# Nanobody swaps against a DUF2794 domain-containing protein

Target, a DUF2794 domain-containing protein: MSIQDLSGAFNASQPQNAGKPGPVFFERKELELILRLYGQHVASGDWRDYAIDQLADAVAFNIFRRSNEAPLYRIEKRPSLARKQGAFAVFNQAGMILKRGRELGPVLAVLDKRRFDVL

Starting nanobody, numbered sequentially rather than by an antibody scheme: DVQLVESGGGVVQPGGSLRLSCVASGYTSDILIMGWYRQAPGKEREKVAHIILGVYTNYADSAKGRFTISRDESKNTVYLQMNSLRPEDTAAYYCRALLFDDLRFYWGQGTLVTVSS

The two are predicted to dock like this:
């Protein structure tokens, strides 16, 4: 399954936004949170690689356990949802949302191996 | 301009050791990940080891127990200590870095490692 299959008609509508928003980036503090979590799981051998996808309206950090397959997890920042359900989300390999929210830390907690409630 | 310069490659007998170095320069933002990749003739480039945020290390299965990645306290240099070298370790070894500013990977030019009798 490709990441583009999750973007549907809403990605196709991006060129029609007035004032064309600039590219989306993780802020320094956001990326540091992601990389700290990623590094802990890579060091333990649970996660093997990553990729960063820059979309028209979002940025995503993709986590892989198996080469050439869909990401095990995807951490997404989508600012258009900031005042709705929240800009940050974690998706599983099937593309289902595990957690969405306005603050990245609580959203990432769904993946925190040291917290028993994420098992 | 961001530059990564590898050194320490050479010809060594099986069972020998080499220490590779990669010096980064010309960057203006934090280097978040540094690592080593290799490419043997006719093969795809593959990860050997990387170090994340200067502290978290990860190794390819082929490198575990024989290779050690480390980083200088100045944070602009990464090393790969390669012990118990085998003929299948023969490859061009490349340094790679991920910089915070643009989330781009930068590659070095490579250093050759040949393991043969």
């Amino acid at each position: 399954m490709s990441i583009q299959d999750l973007s549907g008609a809403f990605n196709a509508s991006q060129p029609q936004n007035a004032g064309k928003p600039g590219p989306v980036f993780f802020e320094r503090k956001e990326l540091e949170l992601i990389l700290r979590l990623y590094g802990q799981h890579v060091a333990s051998g649970d996660w093997r690689d990553y990729a960063i996808d820059q979309l028209a309206d979002a940025v995503a950090f993709n986590i892989f356990r198996r080469s050439n397959e869909a990401p095990l997890y995807r951490i997404e920042k989508r600012p258009s949802l900031a005042r709705k359900q929240g800009a940050f989300a974690v998706f599983n390999q099937a593309g289902m949302i595990l957690k969405r929210g306005r603050e990245l830390g609580p959203v990432l907690a769904v993946l925190d191996k040291r917290r028993f409630d994420v098992l | 301009d961001v530059q990564l310069v590898e050194s320490g490659g050479g010809v060594v007998q099986p069972g020998g050791s080499l220490r590779l170095s990669c010096v980064a320069s010309g960057y203006t933002s934090d280097i978040l990940i540094m690592g080593w990749y290799r490419q043997a003739p006719g093969k795809e480039r593959e990860k050997v080891a990387h170090i994340i945020l200067g502290v978290y290390t990860n190794y390819a299965d082929s490198a575990k127990g024989r290779f050690t990645i480390s980083r200088d306290e100045s944070k602009n240099t990464v090393y790969l200590q390669m012990n118990s070298l085998r003929p299948e370790d023969t490859a061009a070894y490349y340094c790679r870095a991920l910089l915070f500013d643009d989330l781009r990977f930068y590659w070095g030019q490579g250093t050759l490692v040949t393991v043969s009798s």

All structures and changes in binding described here are computed predictions, not measurements.

## CDR2 at the target helix

Trial 1 swaps the binder's leucine 53 to isoleucine, and the result is expected to be a much weaker binder. Leu53 rests against target Leu35 and Arg36. Branching nearer the backbone may fit poorly here, but the variant cannot be placed reliably on the target, so contacts offer no explanation. The starting design remains the baseline.

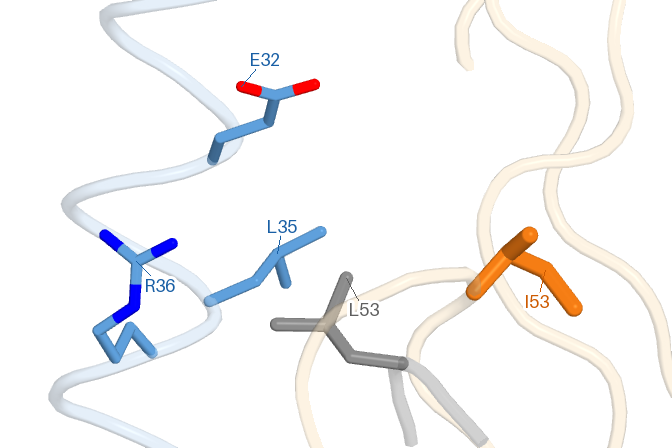
Leucine 53 to isoleucine, with the old side chain gray, the new one orange, and target Glu32, Leu35 and Arg36 blue. Dashes in these pictures mark polar contacts in a single prediction; only those that persist from model to model count as bonds in the text.

## CDR3 and the surface around target Phe26 and Tyr50

Trial 2 changes leucine 103 to glutamine in CDR3. This is expected to be a much stronger binder. Leucine touches target Ile52, whereas glutamine lies against target Phe25, Phe26 and Leu31 and hydrogen-bonds to the Phe26 backbone. Its polar tip probably anchors the loop in a way leucine cannot. Elsewhere, binder His50 gains contact with target Tyr38, Leu98 with target Ile52, and Arg96 forms a salt bridge with target Asp49. This becomes the baseline.

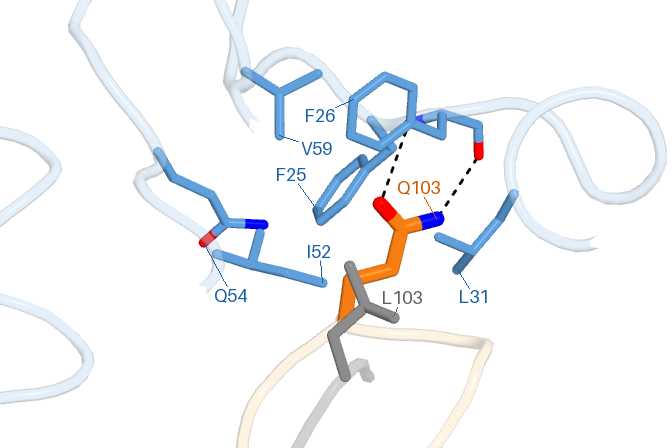
Leucine 103 to glutamine, near target Phe25, Phe26, Leu31 and Ile52.

Trial 3, phenylalanine 105 to histidine, is expected to give a stronger binder. Phenylalanine covers target Tyr50 and Ala51; histidine gives up Ala51 but stays against Tyr50 and hydrogen-bonds to it. A smaller, more polar side chain seems to suit this spot. His105 joins Gln103 in the baseline.

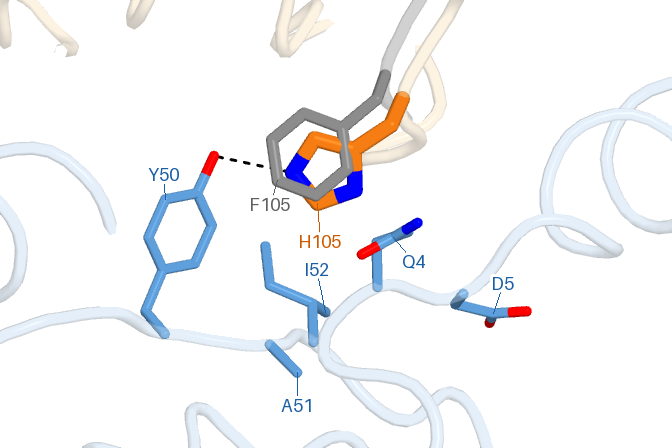
Phenylalanine 105 to histidine, beside target Tyr50 and Ala51.

Trial 4 combines aspartate 30 to glycine in CDR1 with phenylalanine 100 to isoleucine in CDR3. A weaker binder is expected. Glycine loses the salt bridge to target Arg28 and makes no lasting contact, while Ile100 keeps Arg28 but lets go of target Glu27. Either loss could matter, and both swaps are dropped.

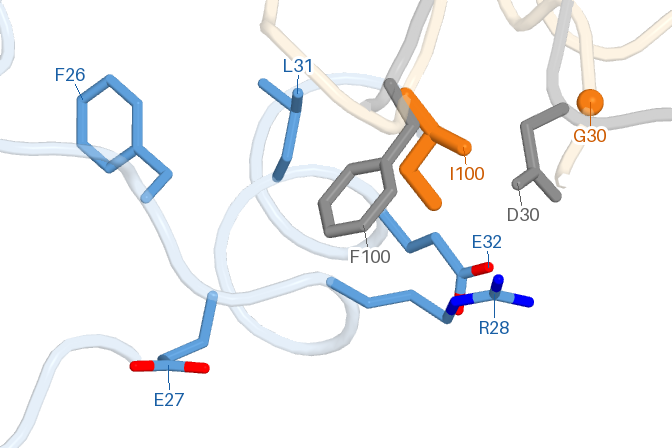
Aspartate 30 to glycine and phenylalanine 100 to isoleucine, around target Glu27 and Arg28.

In trial 5, phenylalanine 100 goes to leucine and histidine 105 back to phenylalanine. The pair is expected to make a much weaker binder and is discarded. Leu100 touches target Arg28 but not Glu27, perhaps for lack of a broad ring. Phe105 regains target Ala51 and loses the hydrogen bond to Tyr50. That reversal undoes trial 3, so it probably accounts for part of the decline.

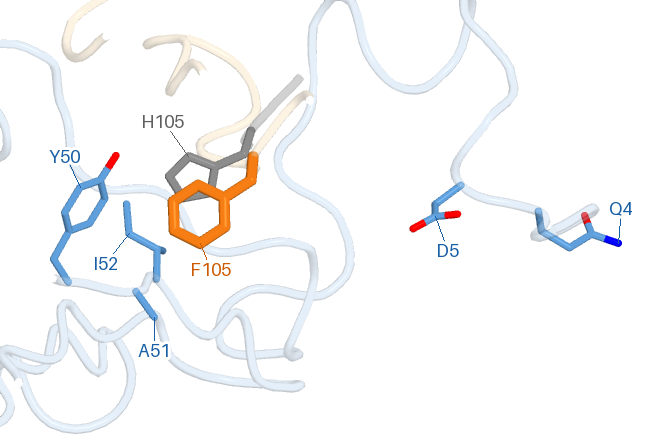
Histidine 105 to phenylalanine, next to target Tyr50 and Ala51.

## The helix face around target Tyr38

Trial 6 swaps isoleucine 33 to tyrosine in CDR1 and histidine 50 to phenylalanine in CDR2. This design is expected to be a weaker binder. Tyr33 keeps target Tyr50 but loses Leu35, and the binder's Phe50 leaves target Tyr38 and Tyr50 for Val42. The larger side chains may fit this shared patch less well. The baseline stands.

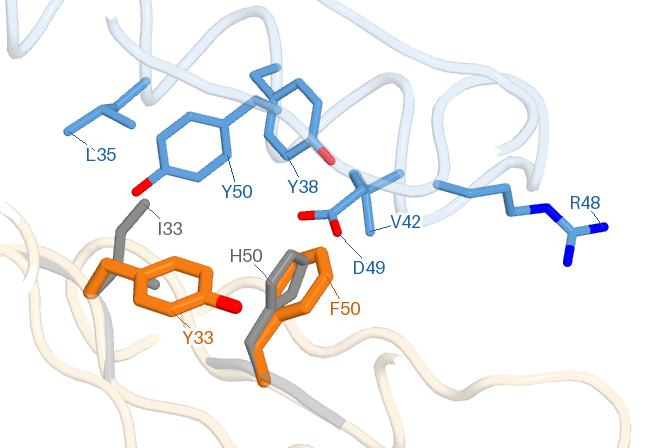
Isoleucine 33 to tyrosine and histidine 50 to phenylalanine, among target Leu35, Tyr38, Val42 and Tyr50.

With tyrosine 56 to arginine in CDR2 and arginine 104 to tryptophan in CDR3, trial 7 is also expected to be a weaker binder. Arg56 retains target Gly39 and Gln40 but loses Arg36, whose positive charge may repel it. Position 104 only grazes the target with either residue. That points toward position 56, without isolating it, and neither swap is kept.

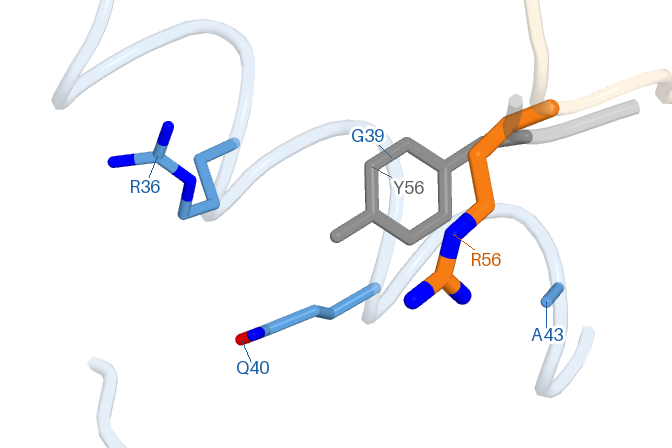
Tyrosine 56 to arginine, by target Arg36, Gly39 and Gln40.

## CDR3 and its neighbors along the target strands

Trial 8 takes aspartate 30 to isoleucine and aspartate 102 to glutamate. It is expected to be about as strong a binder as the baseline, which stays. Ile30 still touches target Arg28, without the salt bridge. In CDR3, position 102 trades a backbone hydrogen bond to target Gln54 for contact with Phe25. Either these polar links are dispensable or the new packing offsets their loss.

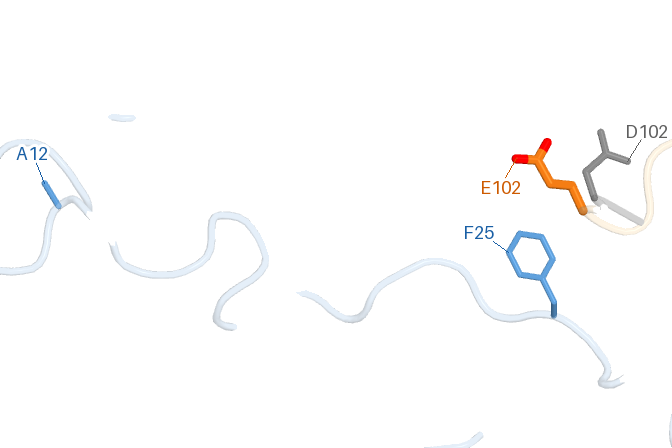
Aspartate 102 to glutamate, near target Ala12 and Phe25.

Trial 9, leucine 98 to lysine, is expected to yield a much weaker binder and is set aside. Leucine sits against target Tyr50 and Ile52, while lysine merely brushes these and Leu31. Binder Gln103 also loses its hold on target Phe26, and His50 its contact with target Tyr38. A charge in this hydrophobic patch likely unsettles the surrounding interface.

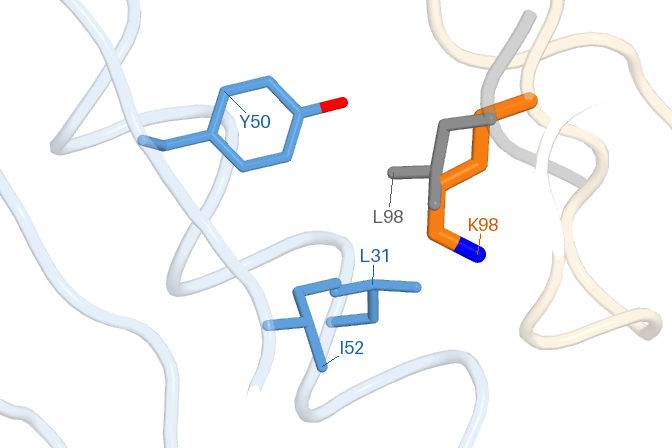
Leucine 98 to lysine, facing target Leu31, Tyr50 and Ile52.

Trial 10 shortens glutamine 103 to asparagine, and a weaker binder is expected. Asparagine keeps target Phe25 and Phe26, including the backbone hydrogen bond, but touches target Ile52 instead of Leu31. Glutamine's extra methylene apparently lets it make that bond while also reaching the helix. Gln103 stays.

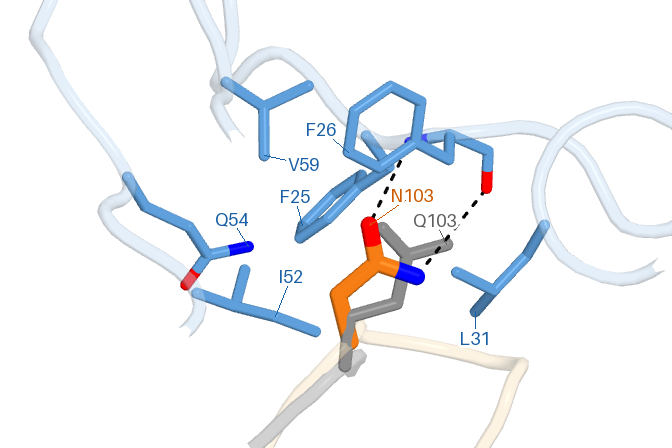
Glutamine 103 to asparagine, among target Phe25, Phe26, Leu31 and Ile52.

Trial 11 swaps arginine 96 to tyrosine at the base of CDR3. The variant is expected to be a weaker binder and is not kept. Both residues hydrogen-bond to target Tyr50, so the cost seems indirect: binder His105 loses its own bond to Tyr50, Asn58 its bond to the target Val42 backbone, and His50 its contact with target Tyr38. A rigid ring may shift how the nanobody sits.

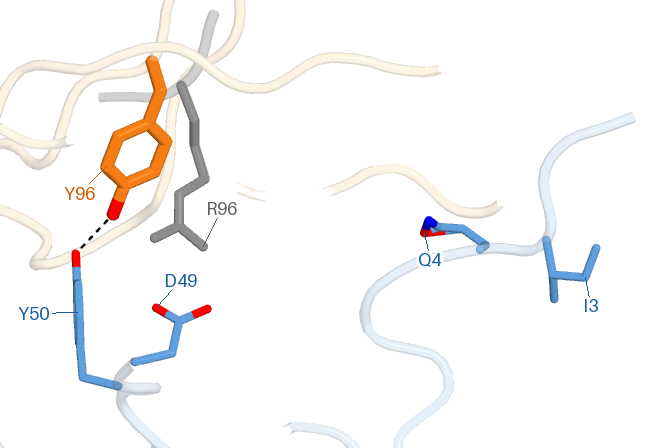
Arginine 96 to tyrosine, beside target Asp49 and Tyr50.

Trial 12 pairs asparagine 58 to leucine in CDR2 with glutamine 103 to phenylalanine. Together they are expected to give a much weaker binder. Leu58 adds contact with target Arg48 and Phe103 with target Ile52, but their hydrogen bonds to the target backbone at Val42 and Phe26 vanish. The framework's Lys47 also trades its bond to the target Arg48 backbone for a salt bridge with Asp49. Extra hydrophobic contact seems a poor substitute for these anchors, and the baseline holds.

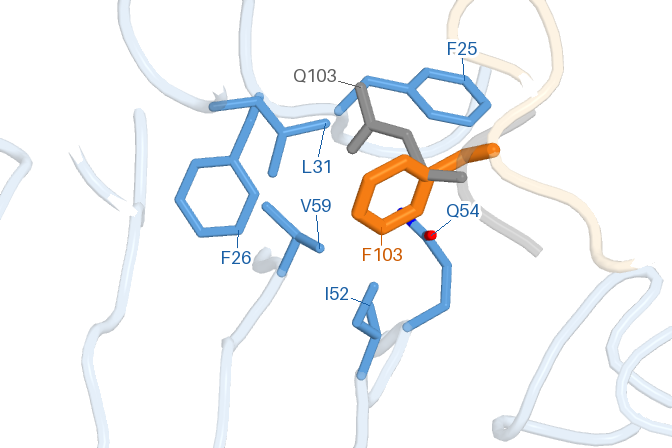
Glutamine 103 to phenylalanine, near target Phe25, Phe26, Leu31 and Ile52.

Trial 13 changes asparagine 58 to aspartate and histidine 105 to phenylalanine; the expectation is a weaker binder. Aspartate still touches target Val42 but loses the backbone bond, plausibly because it lacks asparagine's donor group. Phe105 again forfeits the bond to target Tyr50. Since that reversal could explain the decline alone, the cost of Asp58 is uncertain. Both are dropped.

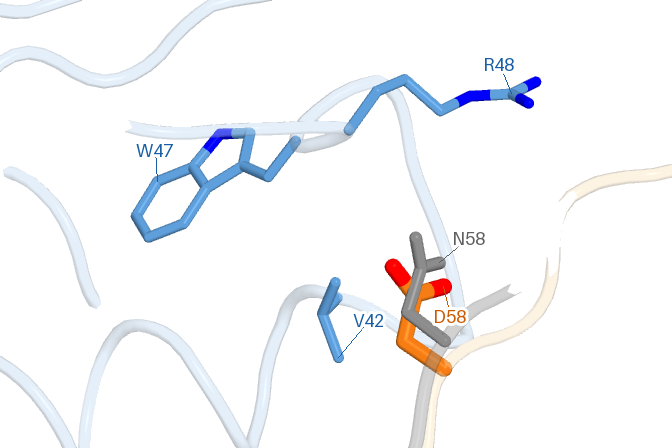
Asparagine 58 to aspartate, by target Val42, Trp47 and Arg48.

Trial 14, leucine 98 to arginine, is expected to be a much weaker binder. No dependable bound structure emerges to compare with leucine's contacts at target Tyr50 and Ile52. Taken with the lysine result, this suggests the site rejects long, positively charged side chains. Leu98 stays.

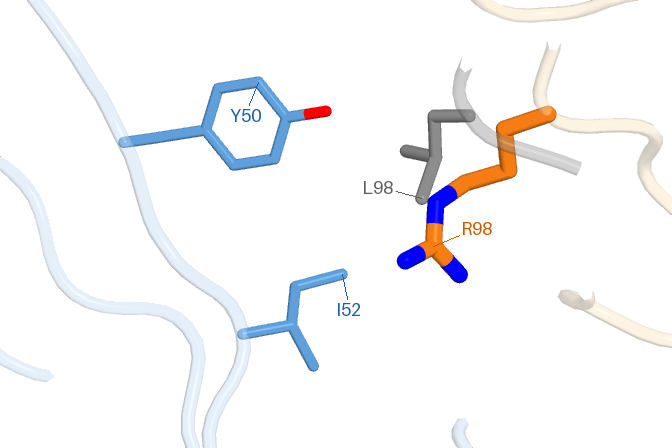
Leucine 98 to arginine, with target Tyr50 and Ile52.

## CDR2 at target Gly39 and the edge of CDR3

Trial 15 swaps the binder's isoleucine 52 to valine and histidine 105 to threonine. The combination is expected to be a stronger binder. Val52, in CDR2, keeps target Tyr38 and exchanges Leu35 for Gly39. Thr105 rests on target Tyr50 without a hydrogen bond, so that bond appears optional. Binder Ile33, Tyr37 and His50 gain contact with target Tyr38, Asp49 and Val42 respectively, though Leu98 loses target Ile52. Smaller side chains may let the surfaces settle closer, but neither swap can be credited alone. Both enter the baseline.

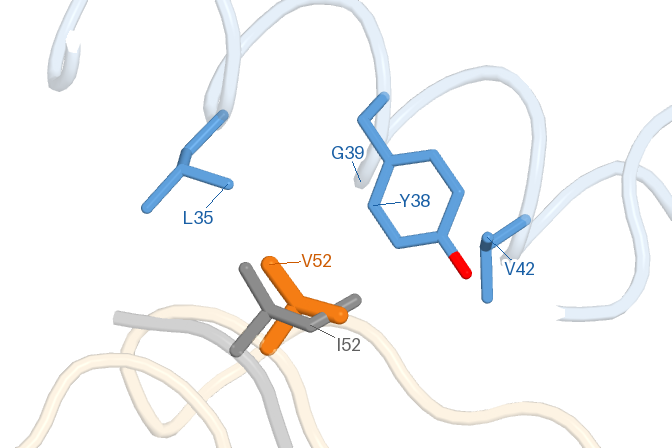
Isoleucine 52 to valine, against target Leu35, Tyr38 and Gly39.

Trial 16 changes arginine 104 to glutamine and is expected to be an equally strong binder, or nearly so. Arginine only skims target Ile52, whereas glutamine hydrogen-bonds to target Gln54. A bond at the rim may gain little over bonding to water. The baseline keeps Arg104.

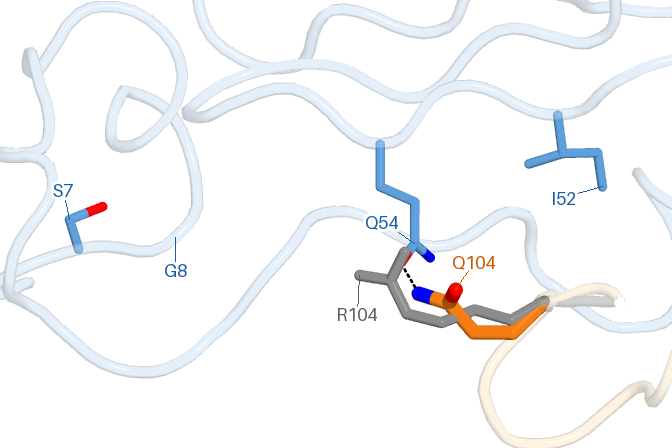
Arginine 104 to glutamine, near target Ile52 and Gln54.

In trial 17, valine 52 goes to leucine and aspartate 102 to asparagine, which is expected to leave a weaker binder. Leu52 adds target Leu35 to its contacts, but binder Ile33 loses target Tyr38, and His50 loses both a hydrogen bond to Tyr38 and contact with target Tyr50. Leucine may crowd these neighbors. Asn102 also loses the backbone bond to target Gln54, so the cause is unresolved. Neither is kept.

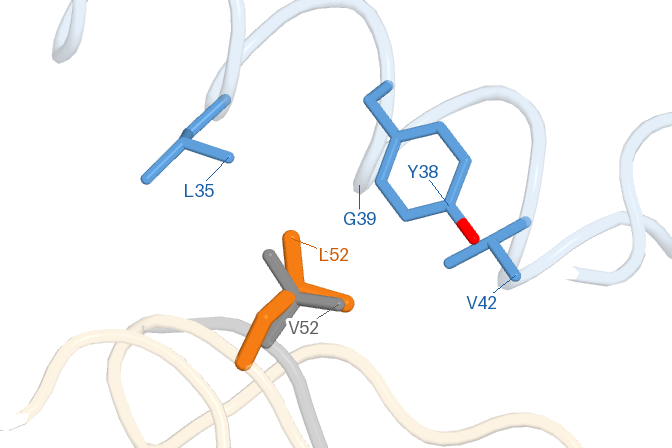
Valine 52 to leucine, beside target Leu35, Tyr38 and Gly39.

## What this target wants

The best design comes from trial 15 and carries Val52, Gln103 and Thr105. Its modelled interface is confident, and it is expected to be a much stronger binder than the start.

Its sequence: DVQLVESGGGVVQPGGSLRLSCVASGYTSDILIMGWYRQAPGKEREKVAHIVLGVYTNYADSAKGRFTISRDESKNTVYLQMNSLRPEDTAAYYCRALLFDDQRTYWGQGTLVTVSS

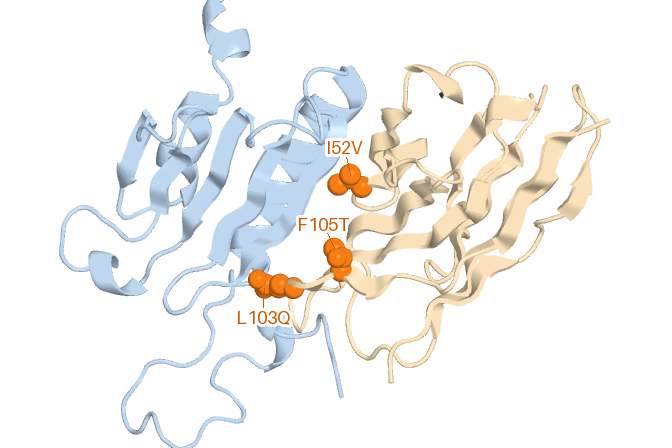
The final complex, with the target pale blue, the binder pale orange, and side chains that differ from the start as orange spheres.

In the binder's CDR3, the predictions favor glutamine at 103, able to bond to the target Phe26 backbone while reaching Leu31. Around target Tyr50 they favor hydrophobic Leu98, flexible Arg96 and a modest polar residue at 105. Along the target helix they favor Leu53.

Evidence from paired swaps is less certain, but supports a compact valine at binder position 52, Ile33 and His50 around target Tyr38, aromatic rings at 56 and 100, and Asn58 bonding to the target Val42 backbone. Binder positions 30, 102 and 104 appear more tolerant.

The predictions argue against a positive charge at 98, isoleucine at 53, tyrosine at 96, phenylalanine at 105 and a shortened side chain at 103, and against trading hydrogen bonds to the target backbone for hydrophobic bulk.